Q: The target is a DUF4142 domain-containing protein from Nitrospirota.

Target sequence: MRVPAGIAVMMAGSVIWGCAAAQRAMPSTMSNENVMAVFNTIDRSEIEAAQLAKQKSSSPAVRDFAERMIAEHTTMLERRRELAGRLNISPQPPQLASALKETHQETMEELRKQSGRDFDRAYLEYQVKMHDQAEKLAQETGESAENSRIRQHLMEARANIESHLAQAKSVQRQAVAQQQQ

Starting minibinder sequence: MSNYSEEDQKEALEIVKRLQKEVSPSKNLTADQVMTILFLVRSKYPKFKDITLKDLVELINQL

The predicted pose of the binder on its target:
């Protein structure tokens, strides 16, 4: 069972830096440029994974889910780019974006080796895991965002991610039930 | 509270305590570094209790 990254980050900052001087010097949030780059990386990764699922899966439920992931993560990416333009923010990838990208690339290599039901199971496990982590990141970064437009965007992203997570789990349960018949 | 049981909150605090112990007083971890460590922990370890002190130190040193 996993601890949400957003809660742990906020708690780590508070616990580690309890004195006045440490509290003043410690960064409390990632920059807006970093946050936007992180979620751009997540959306691109989800689109790429879903494109692979459309190519490799013969399960209608998995293919329908993948089509939704392409459409909705593309919309999220475009909305965020428009917001960044309006706020004059240039996304700057932090180390977290590099870690997300590296983990995604490793997962894609493993997914490409899979076929049939093994592919479907591995793809859906990745979708559940990544959306769970993305939801926690959206919650933490949204709660910490000082700009109200960015905070609202991250709340919307979190709501969409929660819906995607529920959909992925539903398709995952269908796949398990079919395997037991 | 489906995502946050009392046990989950205790594990979060334990990770925070471990991070605090491994950060020297003269070295400040950024929010990016803390979130990167937590992401990697979640990606690489199925349970927080499976993380050794050495694993945490190695993750911190990779930042």
């Amino acid at each position: 069972m996993r601890v949400p990254a957003g809660i742990a980050v906020m708690m780590a900052g508070s616990v580690i830096w309890g004195c006045a001087a440490a509290q003043r010097a410690m960064p409390s949030t990632m920059s807006n440029e970093n946050v936007m780059a992180v979620f751009n990386t997540i959306d691109r990764s989800e689109i790429e994974a879903a494109q692979l699922a459309k190519q490799k899966s013969s399960s209608p439920a998995v293919r329908d889910f993948a089509e939704r992931m392409i459409a909705e993560h593309t919309t999220m990416l475009e909305r965020r780019r428009e917001l960044a333009g309006r706020l004059n923010i240039s996304p700057q990838p932090p180390q977290l974006a590099s870690a997300l990208k590296e983990t995604h690339q490793e997962t894609m290599e493993e997914l490409r080796k899979q076929s049939g039901r093994d592919f479907d199971r591995a793809y859906l496990e990745y979708q559940v895991k990544m959306h769970d982590q993305a939801e926690k990141l959206a919650q933490e970064t949204g709660e910490s965002a000082e700009n109200s437009r960015i905070r609202q965007h991250l709340m919307e992203a979190r709501a969409n991610i929660e819906s995607h997570l529920a959909q992925a789990k539903s398709v995952q349960r269908q796949a398990v039930a079919q395997q037991q018949q | 509270m489906s995502n946050y049981s009392e046990e989950d909150q205790k594990e979060a605090l334990e990770i925070v305590k471990r991070l605090q112990k491994e950060v020297s007083p003269s070295k400040n971890l950024t929010a990016d570094q803390v979130m990167t460590i937590l992401f990697l922990v979640r990606s690489k370890y199925p349970k927080f209790k499976d993380i050794t002190l050495k694993d945490l130190v190695e993750l911190i040193n990779q930042l």

All structures and effects on binding here are computed, not measured.

Is E11A/S43N in the binder deleterious to binding of the target?

A: No, it is predicted to be neutral, so the starting design remains the reference. Position 11, in helix 1, has no stable target contact as either residue. In helix 2, S43 hydrogen-bonds to target Q133 and, through its backbone, to target K129. N43 keeps only the K129 bond, but the pose shifts and the backbone of binder F39 bonds to Q133, which may compensate.

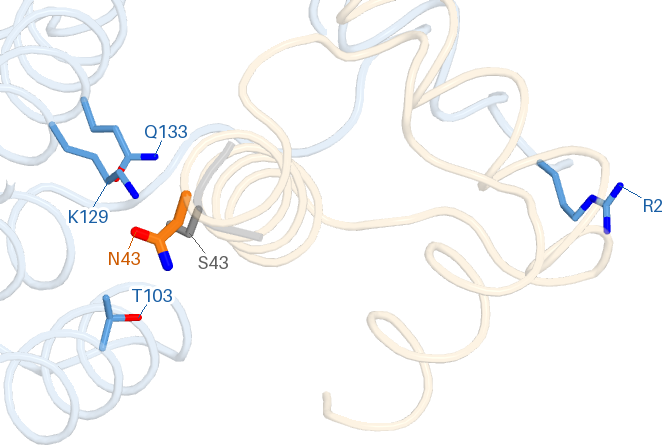
S43N, with the old side chain in gray, the new one in orange, and target residues including K129 and Q133 in blue. Only one of the repeated predictions is pictured each time, with dashes for its possible hydrogen bonds; the text follows the consensus of the predictions, so the two can differ.

Q: Does S43N/I60L weaken or strengthen the binder's grip on the target?

A: It strengthens the predicted grip, and this variant becomes the reference. Here N43 keeps the bonds to both target K129 and Q133. Position 60, in helix 3, makes no lasting contact before or after, and in the shifted pose binder L63 leaves target Q95. These contacts do not explain the gain, and neither mutation can take sole credit.

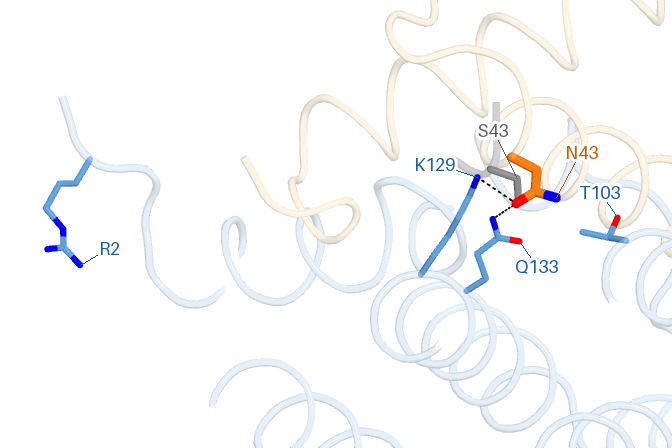
S43N beside target R2, T103, K129 and Q133.

Q: Does the E6K/K44R variant lose affinity for the target?

A: No, predicted affinity is preserved, and the reference stays. Neither position 6 in helix 1 nor position 44 in helix 2 engages the target steadily, which may be why even a charge reversal at 6 is tolerated. Elsewhere, binder F39 gains a backbone hydrogen bond to target Q133 and binder R42 a salt bridge to target E140, without evident benefit.

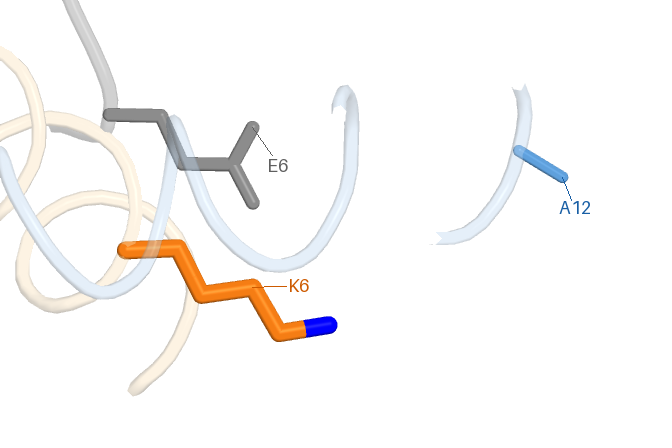
E6K, shown with target A12.

Q: D32H/F39L would impair recognition of the target. True?

A: True, predicted recognition is severely impaired, with no reliable bound pose. Both positions are in helix 2. In the reference, D32 lies against target P94 and Q95 and hydrogen-bonds to the backbone of Q95 and L96, while F39 nestles among target L96, A99, L100, T103 and Q133. Histidine may fit the backbone site poorly, and leucine offers less surface than the aromatic ring. Either could be responsible.

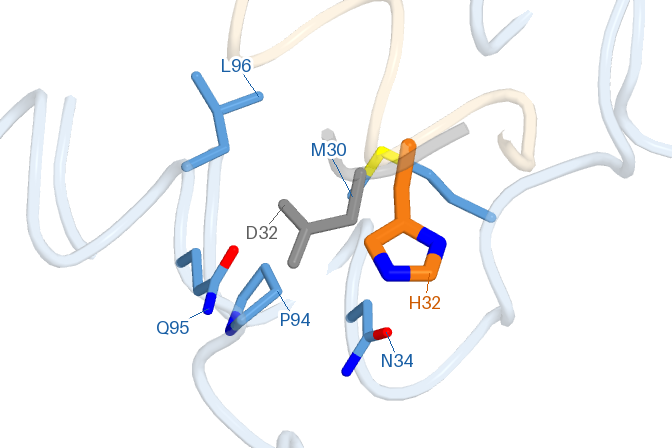
D32H laid onto the reference pose, near target P94, Q95 and L96.

Q: Is binding to the target preserved in the D32E/V34K variant?

A: No, predicted binding is greatly reduced, and the binder cannot be placed with confidence. Glutamate keeps the charge of D32 but adds a carbon, perhaps overshooting the target backbone at Q95 and L96. V34, also in helix 2, rests against target P27, a nonpolar contact that a long, charged lysine may suit poorly. The two effects cannot be separated.

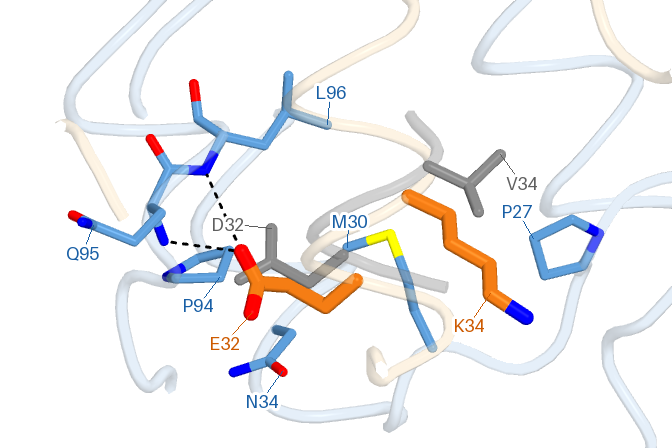
D32E/V34K with target P27, M30, P94, Q95 and L96.

Q: Should the Q9M/N43S variant bind the target worse than the reference?

A: No, it is expected to bind about the same, and it is not carried forward. Q9, in helix 1, only grazes target A12, and methionine finds no regular partner. Restoring S43 keeps the hydrogen bond to target Q133, though the backbone bond to target K129 goes as the pose shifts. Either small polar residue seems to serve at 43, which hints that I60L contributed to the earlier gain.

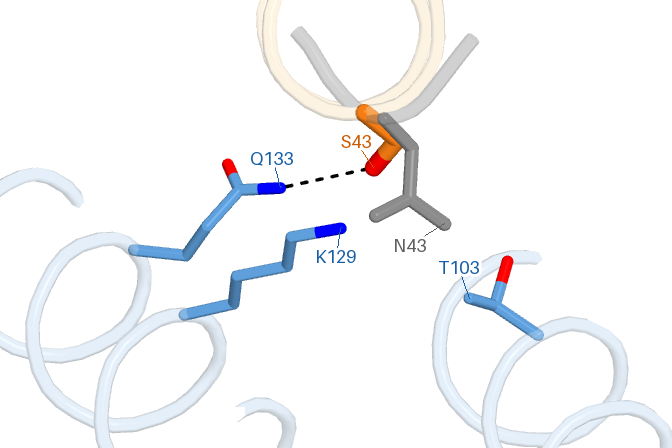
N43S beside target T103, K129 and Q133.

Q: Is Y4A/D32N deleterious to binding?

A: Yes, it is predicted to be deleterious. Y4, in the binder's opening loop, leans on and hydrogen-bonds to target E135, and alanine loses both interactions. In a shifted pose, N32 touches target M30 and P94 and still bonds to the L96 backbone, but gives up Q95. Asparagine has aspartate's shape with no charge and only one accepting oxygen, so it may be a partial substitute. Losing the tyrosine could matter too.

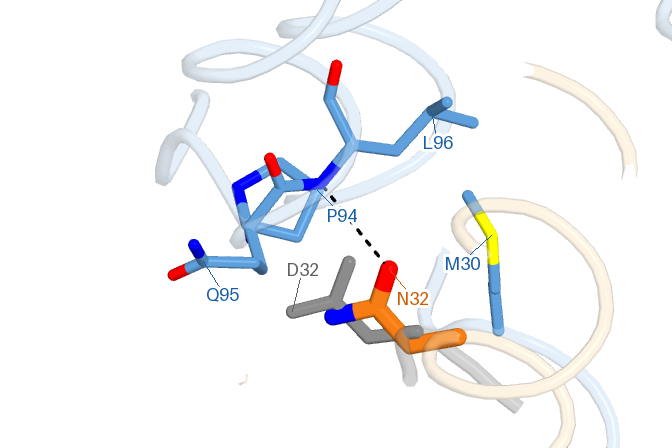
D32N among target M30, P94, Q95 and L96.

Q: Does L13F/A31D weaken or strengthen the grip?

A: It weakens the modelled grip greatly, leaving no dependable pose. A31, in helix 2, sits against target T29 and M30, where aspartate would bring extra bulk and a charge that is costly to bury. L13, in helix 1, has no persistent target contact in the reference, but a larger ring could disturb the binder's own packing. Both explanations are inferences.

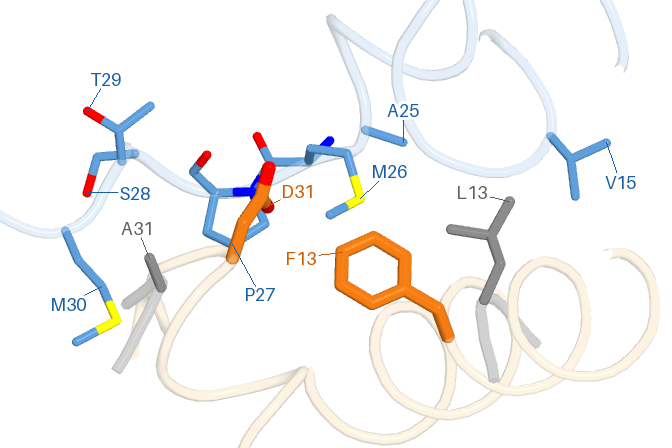
L13F/A31D laid onto the reference pose, with target V15 and the stretch from A25 to M30.

Q: Does the V34E/F39I variant lose affinity?

A: Yes, much of the predicted affinity is lost, and no convincing complex forms. Glutamate puts a charge where V34 meets the ring of target P27. Isoleucine keeps position 39 hydrophobic, but it is smaller and branches near the backbone, so it may not span the target patch from L96 to T103. The loss cannot be assigned to just one of them.

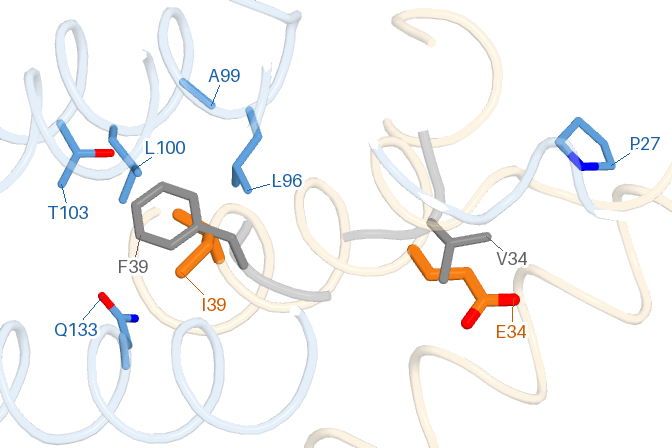
V34E/F39I with target P27, L96, A99, L100, T103 and Q133.

Q: F39K/R42K would impair recognition. True?

A: True, recognition is expected to suffer badly, and the pose becomes uncertain. Lysine at 39 brings a charge to the largely nonpolar target surface that the phenyl ring covers. R42, further along helix 2, lies against target K136, and lysine retains its positive charge. F39K therefore looks the likelier cause, although it is not tested alone.

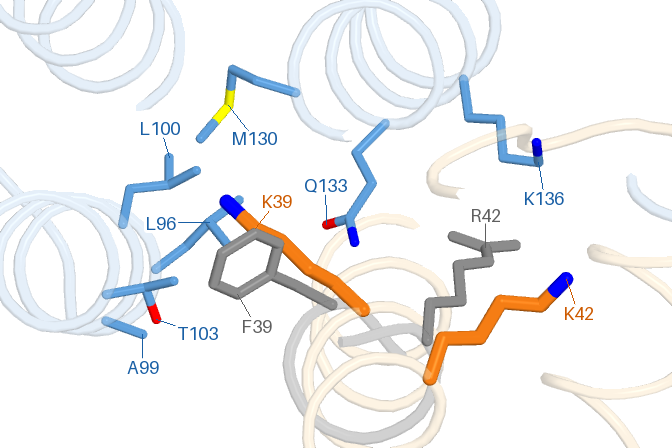
F39K/R42K laid onto the reference pose, near target L96, L100, Q133 and K136.

Q: Is binding preserved in the N43D/L60I variant?

A: No, predicted binding falls sharply, with no trustworthy pose. N43 bonds to target K129 and Q133. Aspartate is similar in size, but it is charged and its side chain cannot donate a hydrogen bond, as serine and asparagine can. L60I, which has no target contact to lose, may undo the earlier gain. Since I60 allows a bound pose in the starting design, suspicion falls more on N43D.

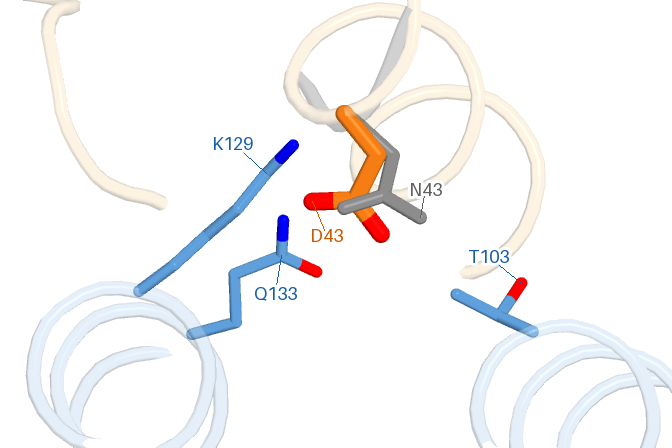
N43D laid onto the reference pose, beside target T103, K129 and Q133.

Q: Should the K10I/D32S variant bind worse than the reference?

A: Yes, far worse in the prediction, which yields no settled pose. K10, in helix 1, holds no steady target contact, so D32S is the more plausible cause, though an effect of K10I on the binder itself is possible. Serine is shorter and uncharged, and probably cannot hold the backbone of both target Q95 and L96.

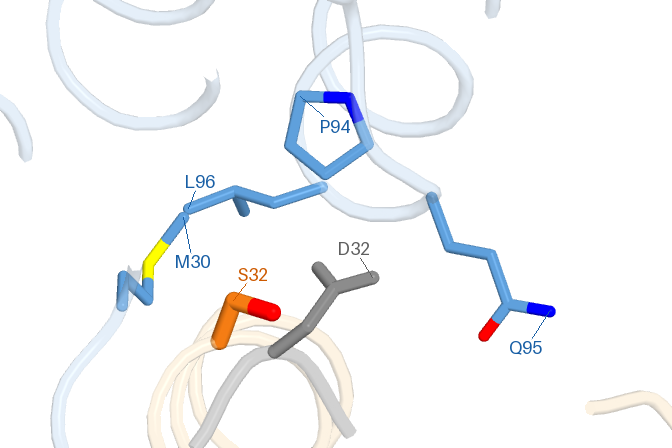
D32S laid onto the reference pose, among target M30, P94, Q95 and L96.

Q: Is D32Q/F39N deleterious to binding?

A: Yes, it is predicted to be strongly deleterious, and the binder's placement is unreliable. Glutamine lengthens and neutralizes the side chain facing the backbone of target Q95 and L96. Asparagine offers a small polar amide where F39 covers target L96, A99 and L100. Both sites probably suffer, in unknown shares.

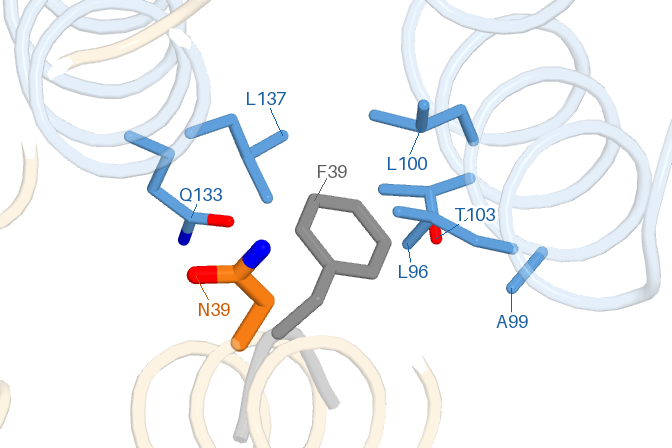
F39N laid onto the reference pose, facing target L96, A99, L100, T103 and Q133.

Q: Does Q9S/T36I weaken or strengthen the grip?

A: It weakens the computed grip severely, and no clear pose emerges. T36, in helix 2, both touches target L96 and hydrogen-bonds to its backbone. Isoleucine keeps the branched shape but replaces the hydroxyl with a larger nonpolar group that cannot make that bond. Q9 merely brushes target A12 and is replaced without harm in Q9M/N43S, which points toward T36I.

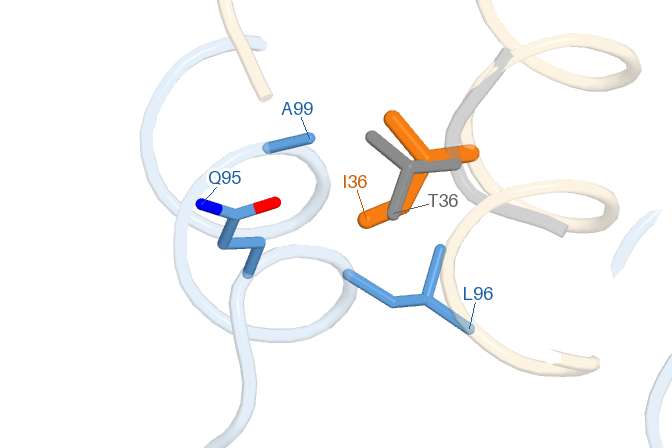
T36I beside target Q95, L96 and A99.

Q: Does the R18E/K49A variant lose affinity?

A: No, it gains a great deal of predicted affinity and becomes the reference. Position 18, in helix 1, has no stable target contact either way. Nor does K49, in the loop after helix 2, and A49 only skims target K136. The pose shifts, however: the backbones of binder V23 and F39 gain hydrogen bonds to target Q95 and Q133 respectively, and binder R42 forms a salt bridge with target E140.

Removing a positive charge near target K136 may ease repulsion, but neither mutation is isolated. The F39 and R42 contacts also appear in the neutral E6K/K44R variant, so they are unlikely to explain the gain alone.

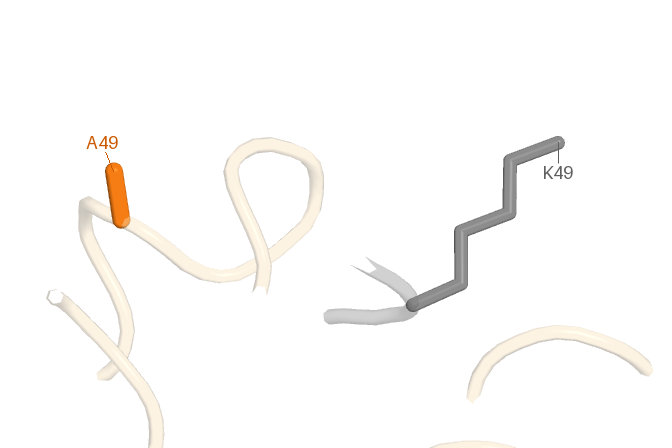
K49A, with the previous binder laid onto the new pose and no target residue near enough to be drawn.

Q: K27I/N43L would impair recognition. True?

A: True, predicted recognition is heavily impaired. Binder loop position 27 has no lasting target contact as either residue. L43 rests against target T103 and K129, but the hydrogen bonds to K129 and Q133 are gone. As the pose shifts, binder F39 loses target T103, while binder A31 and R42 pick up target P27 and Q133 respectively, and binder D50 moves away from the like charge of target D132. The new packing apparently cannot replace the polar bonds at 43, though K27I may contribute.

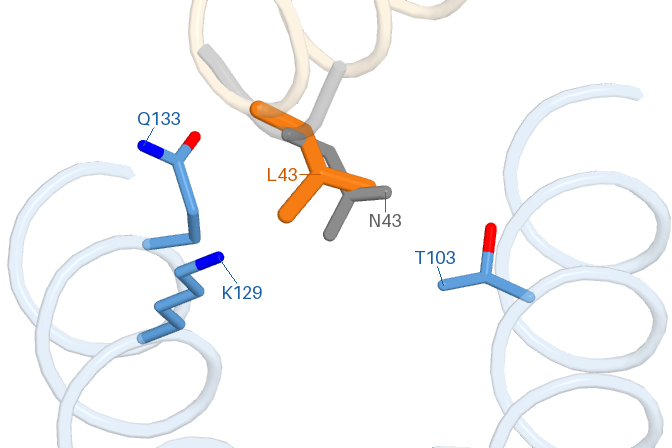
N43L beside target T103, K129 and Q133.

Q: Which design is best overall?

A: The one carrying R18E/S43N/K49A/I60L, which is predicted to bind far better than the start, with a confidently modelled interface.

Its sequence: MSNYSEEDQKEALEIVKELQKEVSPSKNLTADQVMTILFLVRNKYPKFADITLKDLVELLNQL

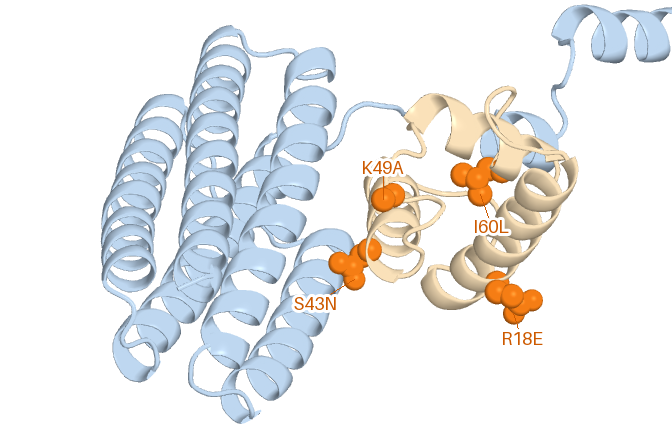
The whole final complex, with the target in pale blue, the binder in pale orange, and side chains that differ from the start as orange spheres.

Q: What does this target want from a binder?

A: The predictions favor an interface carried by binder helix 2, although the paired mutations make each preference an inference. Aspartate at 32 and threonine at 36 suit the target backbone around Q95 and L96. Phenylalanine at 39 covers the patch formed by target L96, A99, L100 and T103. Position 43 favors a small, neutral hydrogen-bonding residue, asparagine or serine, toward target Q133.

Around that core, binder A31, M35, L53 and V57 offer nonpolar side chains to the target loop from A25 to M30, while binder R42 and D50 pair with target E140 and K136 respectively. The predictions also favor E18 together with A49, and L60 together with N43, so positions with little direct contact deserve attention.

They disfavor variants that replace D32 or F39, even conservatively, remove the hydroxyl at 36, put a charge at 31 or 34, or place aspartate or leucine at 43.